The starting design, a 66-residue minibinder, lay against the bacterial tRNA threonylcarbamoyladenosine biosynthesis protein TsaE with a strand and a helix. The structures and binding outcomes described here came from computer prediction, not from experiment.

Target sequence: MLKIITKSEEATQVFAKKYAETIGGGDVIGLIGDLGAGKTVFTRGLAEAFGIKRSVNSPTFTLMKVYKIPKKESSIKHLVHIDAYRLKNARELSSIGAEEYFGRVDTVTIIEWADKIKKILPKKTRFIKLKHDKDNKRIIYY

Starting design: RPDVIFALEVERGEFNPKDDRKLRRLFREIIRRADDEDDDGTAVTVQLIRDPGKNLLRIFVYVDDD

The two are predicted to dock like this:
């Protein structure tokens, strides 16, 4: 895995925007890291790269958000944001049909707490590990 | 205020595997209909709320314009 250190939330978002240049339709990105490691900040940067202007957050109890990507921004039609923090297991996500979006050529999926549902993820899922370092630094393994 | 498209209470706090096919089909249809809107930037939100005191699980699906 490659490694980068970011020194602020803004730097994490800038890195996420650059990372998004490597993402194509059907890609699934799994974020792994403890609370406060920057997963939602990274997700926000990816969403901005696809032209999603609204605030991206992960409020309590939100499992999934499906965003429509503006046609002018990409041939990819949807960004699916999943936060697995409150899931008991991968089965619960399968029950609502979320895995049907995995691998759709018109969809990109980003999953916070992806380690909790690893069993249902495609083999080609791209994992990103985020760790809190000291102060405002984050270590991102990609 | 968000427009709620679907709400379900699941007794015993767990999804029944026998209902998986129907539930997946229902959510697919709801998300597909919301995707047919002309307004770019629309989000379909799925919330999963547990009430351990009542052994109850609630699912809400709604269209969130902002």
């Amino acid at each position: 895995m490659l490694k980068i250190i970011t020194k602020s939330e803004e730097a994490t978002q800038v890195f996420a925007k650059k990372y998004a240049e490597t993402i194509g339709g059907g890609d699934v990105i799994g974020l792994i890291g403890d609370l406060g490691a920057g997963k939602t900040v990274f997700t926000r940067g990816l969403a901005e790269a696809f032209g999603i202007k609204r605030s991206v957050n992960s409020p309590t109890f939100t499992l999934m958000k499906v965003y429509k990507i503006p046609k002018k921004e990409s041939s990819i039609k949807h960004l699916v944001h999943i936060d697995a923090y409150r899931l008991k297991n991968a089965r619960e996500l399968s029950s609502i049909g979320a895995e049907e979006y995995f691998g759709r050529v018109d969809t990109v999926t980003i999953i916070e707490w992806a380690d909790k549902i690893k069993k249902i993820l495609p083999k080609k899922t791209r994992f990103i590990k985020l760790k809190h370092d000291k102060d405002n630094k984050r270590i991102i393994y990609y | 205020r968000p427009d709620v498209i679907f709400a379900l209470e699941v007794e015993r706090g767990e999804f029944n595997p026998k209902d998986d096919r129907k539930l997946r089909r229902l959510f697919r249809e709801i998300i597909r209909r919301a995707d047919d809107e002309d307004d770019d930037g629309t989000a379909v939100t799925v919330q999963l709320i547990r009430d351990p005191g009542k052994n109850l699980l609630r699912i809400f699906v709604y269209v969130d314009d902002d």

The binder's second strand paired with the target, backbone to backbone, with T42, V44, V46 and L48 hydrogen-bonded along the stretch from target K68 to F61. Beside it, the binder's first helix rested L23 on target S95 and I31 on target V66 and Y101. Salt bridges surrounded these contacts, joining binder D20, R24, R28, D35 and R50 to target R91, E99, E100, K77 and E92, respectively. Each variant was compared with the parent sequence, the best design up to that point.

## Variant 1: Q47Y

Q47Y was predicted to be damaging. On the binder's pairing strand, glutamine had lain against the ring of target F61, whereas tyrosine packed on target T62 instead. Two aromatic rings can stack well, but these did not, and the lost F61 contact may explain the cost. The substitution was dropped.

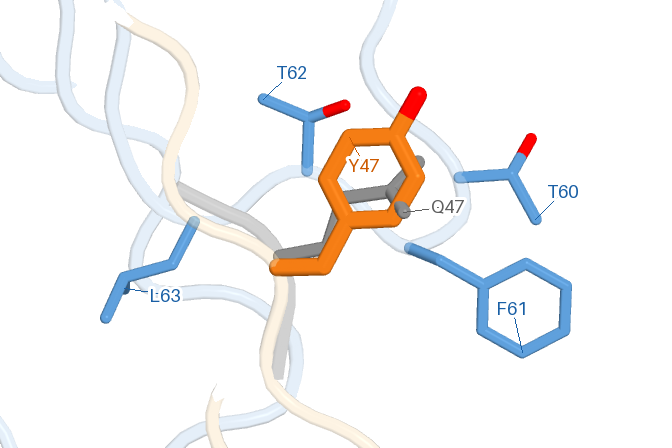
Q47Y near target T60, F61, T62 and L63, with the old side chain gray, the new one orange and target residues blue. Each close-up shows one of several predicted models, with close polar atoms joined by dashes; only those that persist from model to model count as bonds in the text.

## Variant 2: D65S

D65S gave a better predicted binder and entered the parent sequence. Aspartate and serine alike only grazed target R54 from the binder's third strand, so the local contacts did not explain the gain. Elsewhere, binder A34 gained a backbone hydrogen bond to target K68 while T42 lost its own, and binder A43 and L57 came to rest on target K65 and E92.

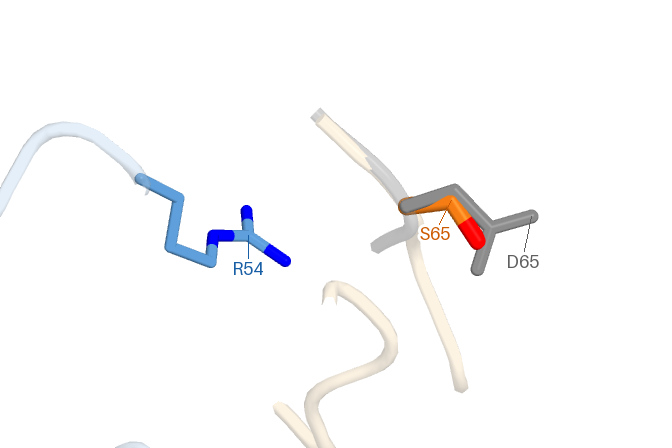
D65S beside target R54.

## Variant 3: F15I+T42A+D66Q

The combination F15I+T42A+D66Q was a poorer predicted binder and was set aside. In a binder loop, F15 had covered target R91, E92 and S95, and the smaller isoleucine missed R91. At the binder's C-terminus, glutamine gave up aspartate's packing on target R54 and its hydrogen bond to the backbone of target S55. Position 42 made only glancing contact either way. The separate costs could not be resolved.

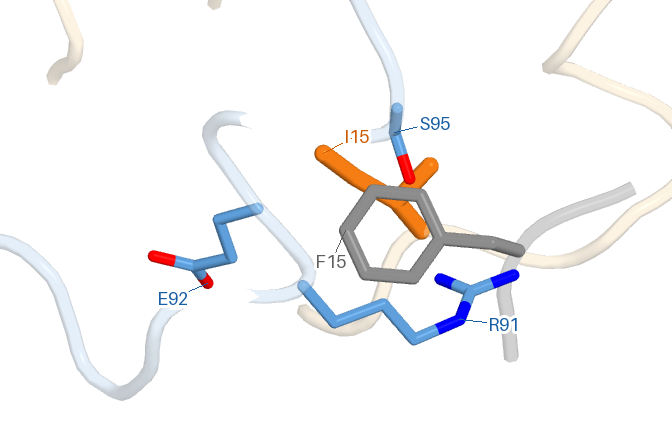
F15I with target R91, E92 and S95.

## Variant 4: F27L

F27L was predicted to be advantageous and was carried forward. From the binder's helix, phenylalanine had touched target M64 and Y101, while leucine touched only Y101. Binder I31, however, now packed on target V66, and D20 regained a hydrogen bond to target S95. A smaller hydrophobic side chain may have let the helix settle more comfortably, even though it touched less of the target itself.

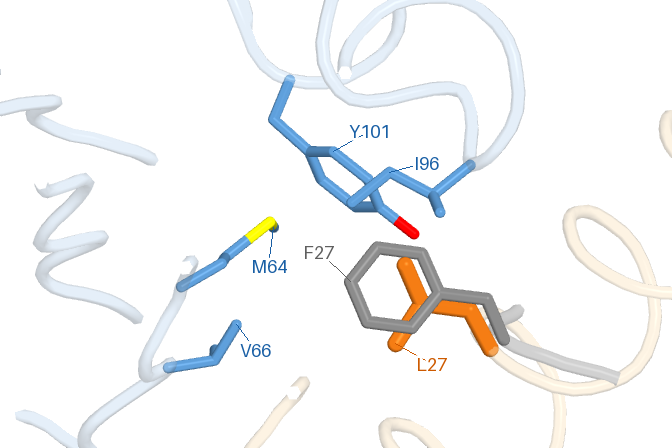
F27L among target M64, V66, I96 and Y101.

## Variant 5: A43V+Q47E+L48M

Predicted binding was about the same with A43V+Q47E+L48M, so the parent sequence stayed. All three substitutions lay on the pairing strand and preserved existing contacts. Valine packed on target R54, K65 and Y67 as alanine had, and glutamate, nearly identical to glutamine in shape, stayed on target F61. Methionine kept the backbone bond to F61 and the packing on target L63, and also reached target L87.

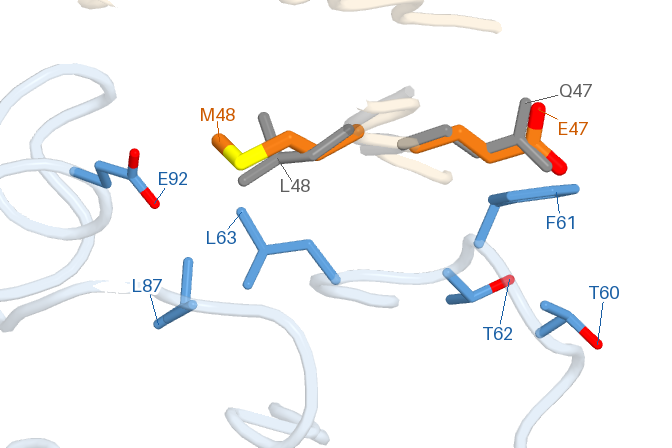
L48M and Q47E near target F61, L63 and L87.

## Variant 6: D20A+L27F+A34K

D20A+L27F+A34K, all in the binder's helix, was predicted to be severely damaging and was rejected. Alanine at 20 could form neither the salt bridge to target R91 nor the hydrogen bond to target S95. Lysine at 34 lost the backbone bond to target K68, a residue of like charge. The restored phenylalanine touched target M64, V66 and Y101, but it reversed an earlier gain and so probably accounted for part of the decline.

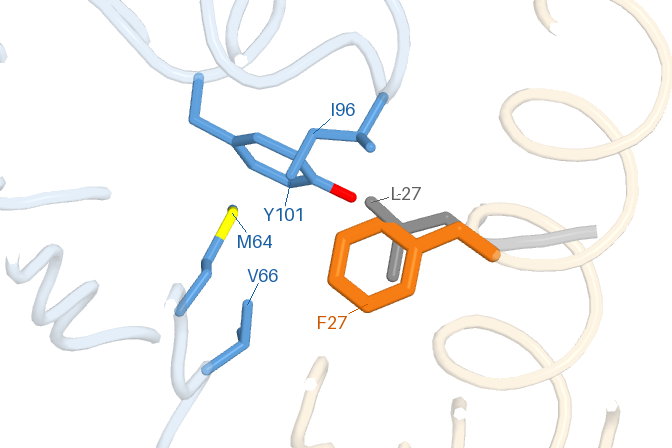
L27F among target M64, V66, I96 and Y101.

## Variant 7: V44W

V44W alone made a far poorer predicted binder and was discarded. The backbone pairing with target V66 survived, but the large indole added no packing of its own. Nearby, binder A43 left target K65, and binder D35 lost its packing on target H78 and came close to the like-charged target D106. Valine favors strands, and tryptophan was probably too bulky here to leave the surrounding interface undisturbed.

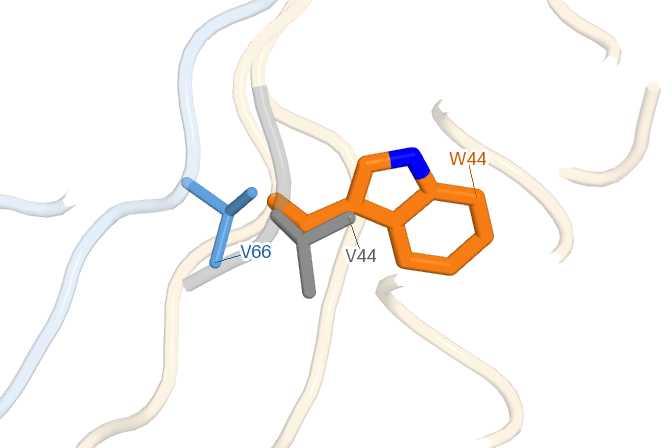
V44W opposite target V66.

## Variant 8: D39E+T42N+A43L

With D39E+T42N+A43L, the predicted damage was large, and the parent sequence was retained. In the loop before the pairing strand, glutamate lost the backbone hydrogen bond that D39 had made to target K68, although N42 gained one. Leucine at 43 touched target R54, K65 and Y67, just as alanine had. The salt bridge from binder D64 to target K65 also disappeared, perhaps through crowding by the leucine, but no single cause was established.

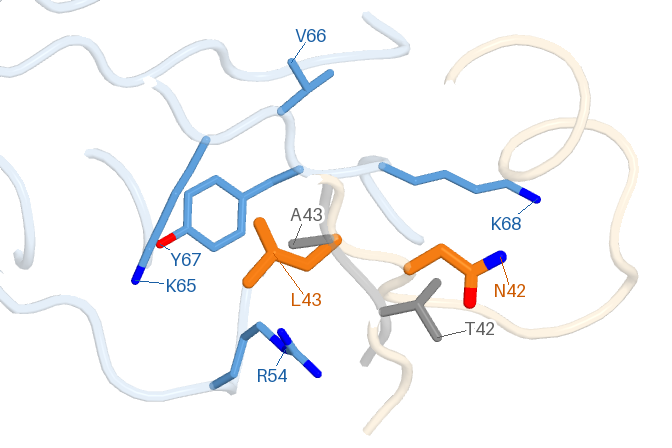
A43L and T42N alongside target R54, K65, V66, Y67 and K68.

## Variant 9: D20E

D20E was predicted to be tolerated, without a gain that would have earned it a place. The longer acid kept its packing and hydrogen bond with target S95 but lost the salt bridge to target R91. That ion pair on the binder's helix seemed to be worth little, as is common where water competes for exposed charges.

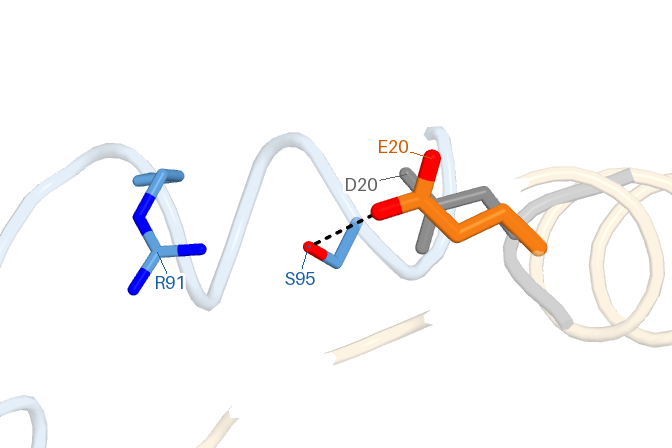
D20E near target R91 and S95.

## Variant 10: R28N+L48M+R50Q

A poorer predicted binder resulted from R28N+L48M+R50Q, which was not kept. Asparagine on the helix traded the salt bridge with target E100 for a hydrogen bond to target Y101. Methionine held the strand pairing but packed on target L87 instead of L63. Glutamine at 50 lost arginine's contacts with target R86, K88 and E92, although binder R12 took them over. That compensation made the other two substitutions the likelier suspects.

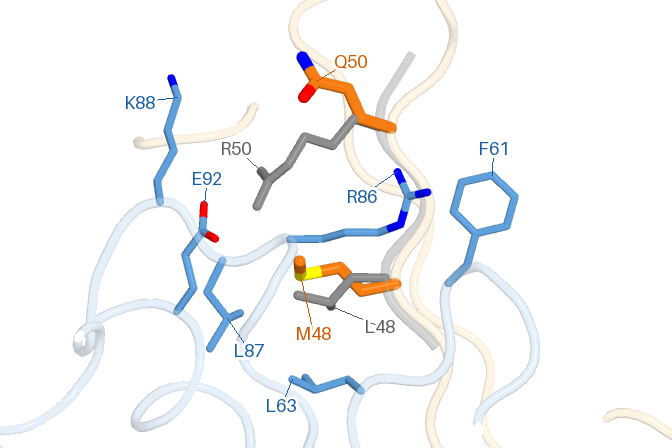
L48M and R50Q with target F61, L63, R86, L87, K88 and E92.

## Variant 11: E37L

E37L was predicted to be damaging and went no further. Leucine kept this binder loop's backbone hydrogen bond to target K68 and added packing on that residue. The pose shifted, however, and binder R24 and I31 lost their hold on target I96 and V66. An acid may simply have suited the lysine's neighborhood better than a hydrophobic group did.

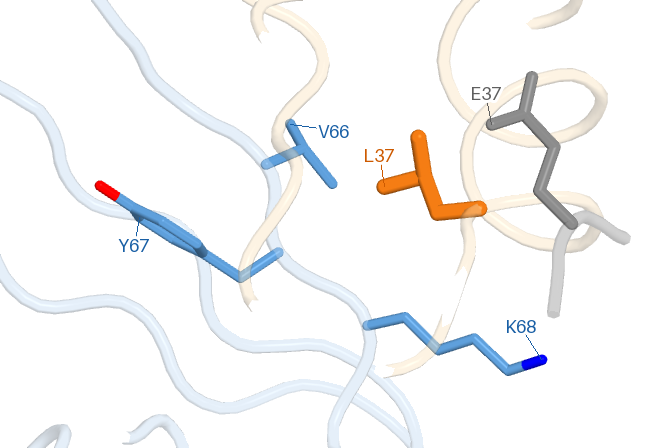
E37L near target V66, Y67 and K68, with the old binder superimposed on the new pose.

## Variant 12: L27H+A43S+S65R

The variant L27H+A43S+S65R was a much poorer predicted binder and was abandoned. Histidine hydrogen-bonded to target Y101 and to the backbone of target I96 and G97, yet such bonds may not repay the cost of taking a polar ring out of water. Serine at 43 lost the packing on target R54, and arginine at 65 brought a like charge near R54 while scarcely touching it. Any of the three could have contributed.

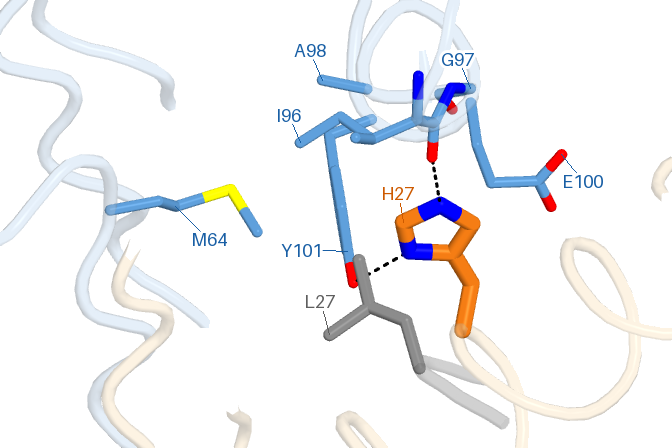
L27H among target M64, I96, G97, E100 and Y101.

## Variant 13: R50Q

On its own, R50Q was predicted to be tolerated, leaving the parent sequence in place. Glutamine again gave up the salt bridge to target E92 and the hydrogen bond to the backbone of target R86, and binder R12 again moved in, apparently as an adequate replacement. Since L48M had also appeared in a neutral variant, R28N became the most plausible cause of the decline in variant 10.

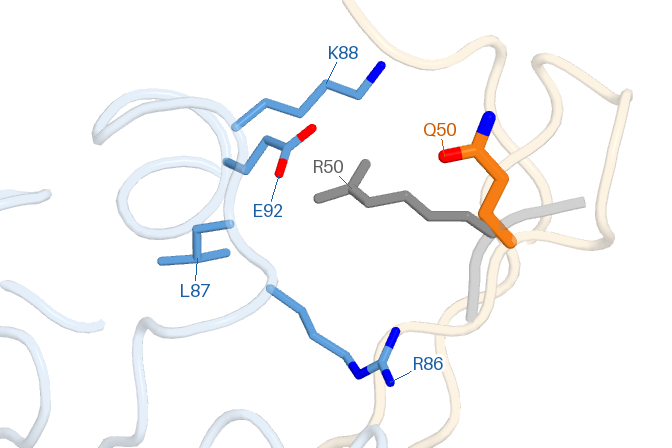
R50Q near target R86, L87, K88 and E92.

## Variant 14: D20K

Despite reversing a charge, D20K was predicted to be neutral, and it was not adopted. Lysine still packed on target S95 but lost both the hydrogen bond to it and the salt bridge to target R91. These polar contacts therefore looked dispensable, which suggested that D20A had not been the main problem in variant 6.

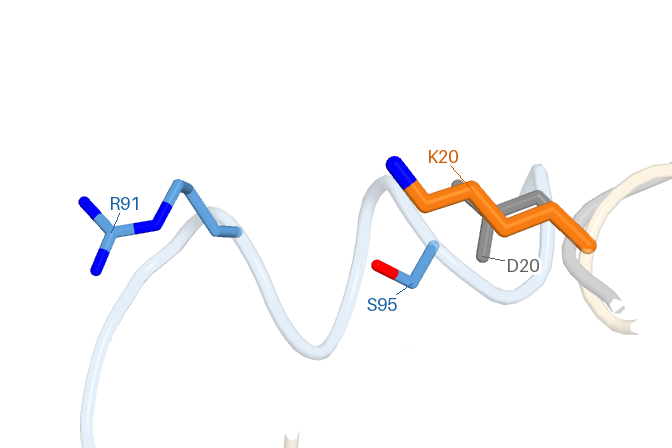
D20K beside target R91 and S95.

## Variant 15: L26N+T45I+D64E

L26N+T45I+D64E was predicted to be advantageous and became the new parent sequence. Threonine at 45 had only brushed the target, whereas isoleucine, a good strand former, packed on target K65, whose long hydrocarbon stem suits a nonpolar neighbor. Glutamate at 64 kept the salt bridge to K65 but released target R54, and binder T42 regained its backbone pairing with target K68. Helix position 26 had no lasting target contact before or after. The gain could be credited only to the set.

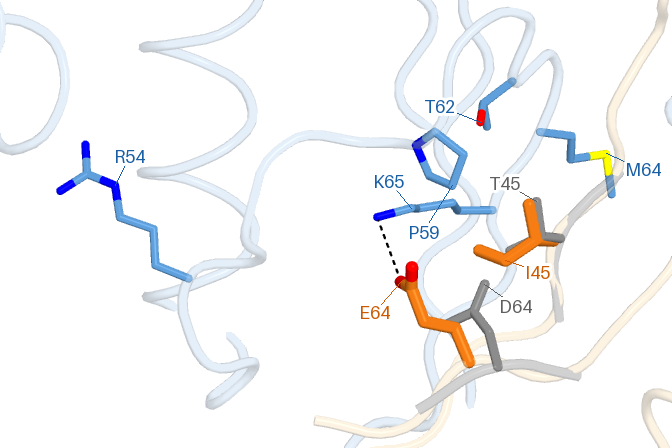
D64E and T45I with target R54, T62, M64 and K65.

## Variant 16: F15I+D20S+Q47E

Together, F15I+D20S+Q47E were predicted to be tolerated but were not carried forward. Isoleucine kept contact with target S95 and lost target E92. Serine gave up the salt bridge to target R91 and hydrogen-bonded to the S95 backbone. Glutamate, lacking glutamine's amide donor, lost a hydrogen bond to the backbone of target T60 but stayed on target F61, a contact shared by every tolerated residue at position 47.

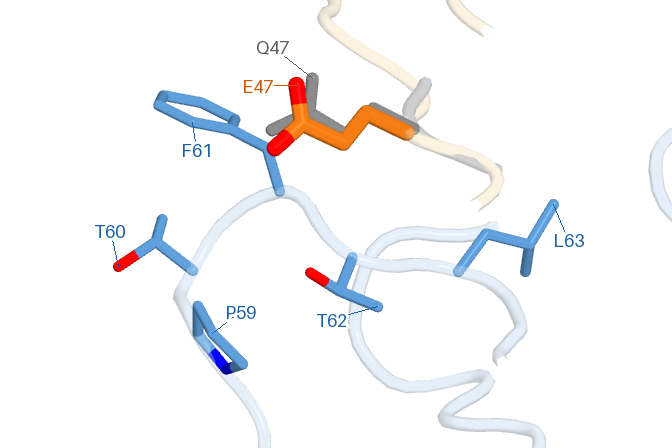
Q47E near target T60, F61 and T62.

## Variant 17: L48F

L48F was neither a better nor a poorer predicted binder, and leucine stayed. Phenylalanine preserved the backbone bond to target F61 and extended its packing from target L63 to L87, E92 and I96. Meanwhile binder D20 and R24 lost hydrogen bonds to target S95, which may have offset the added packing.

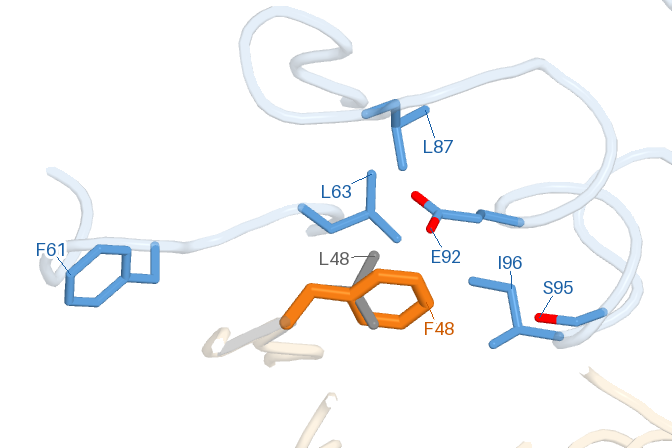
L48F among target F61, L63, L87, E92, S95 and I96.

## The final design and what the predictions favored

The best design came from variant 15 and carried L26N+F27L+T45I+D64E+D65S. It was a far better predicted binder than the start, with a confidently modelled interface.

Final design: RPDVIFALEVERGEFNPKDDRKLRRNLREIIRRADDEDDDGTAVIVQLIRDPGKNLLRIFVYVESD

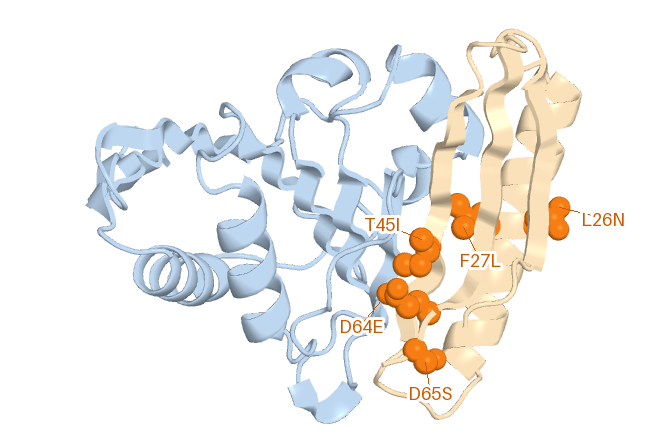
The whole final complex, with the target pale blue, the binder pale orange and side chains that differ from the start as orange spheres.

The predictions favored a binder that paired its backbone with target F61 to K68 through positions 42, 44, 46 and 48. That strand did best with compact valine at 44, a small residue at 43, and glutamine or glutamate at 47 lying on target F61. Position 48 accepted leucine or phenylalanine, and apparently methionine. Isoleucine at 45 and an acid at 64, both meeting target K65, belonged to the best combination.

On the helix, the predictions favored leucine over phenylalanine at 27, with L23 on target S95 and I96, and I31 on target V66 and Y101. Arginine at 28, opposite target E100, seemed worth keeping, while the salt bridges from positions 20 and 50 were expendable. Serine was preferred to aspartate at 65, for reasons the contacts left unclear.

The substitutions to avoid were tryptophan at 44, tyrosine at 47, leucine at 37 and, less certainly, histidine at 27. Added bulk and extra contacts did not reliably improve predicted binding to this target.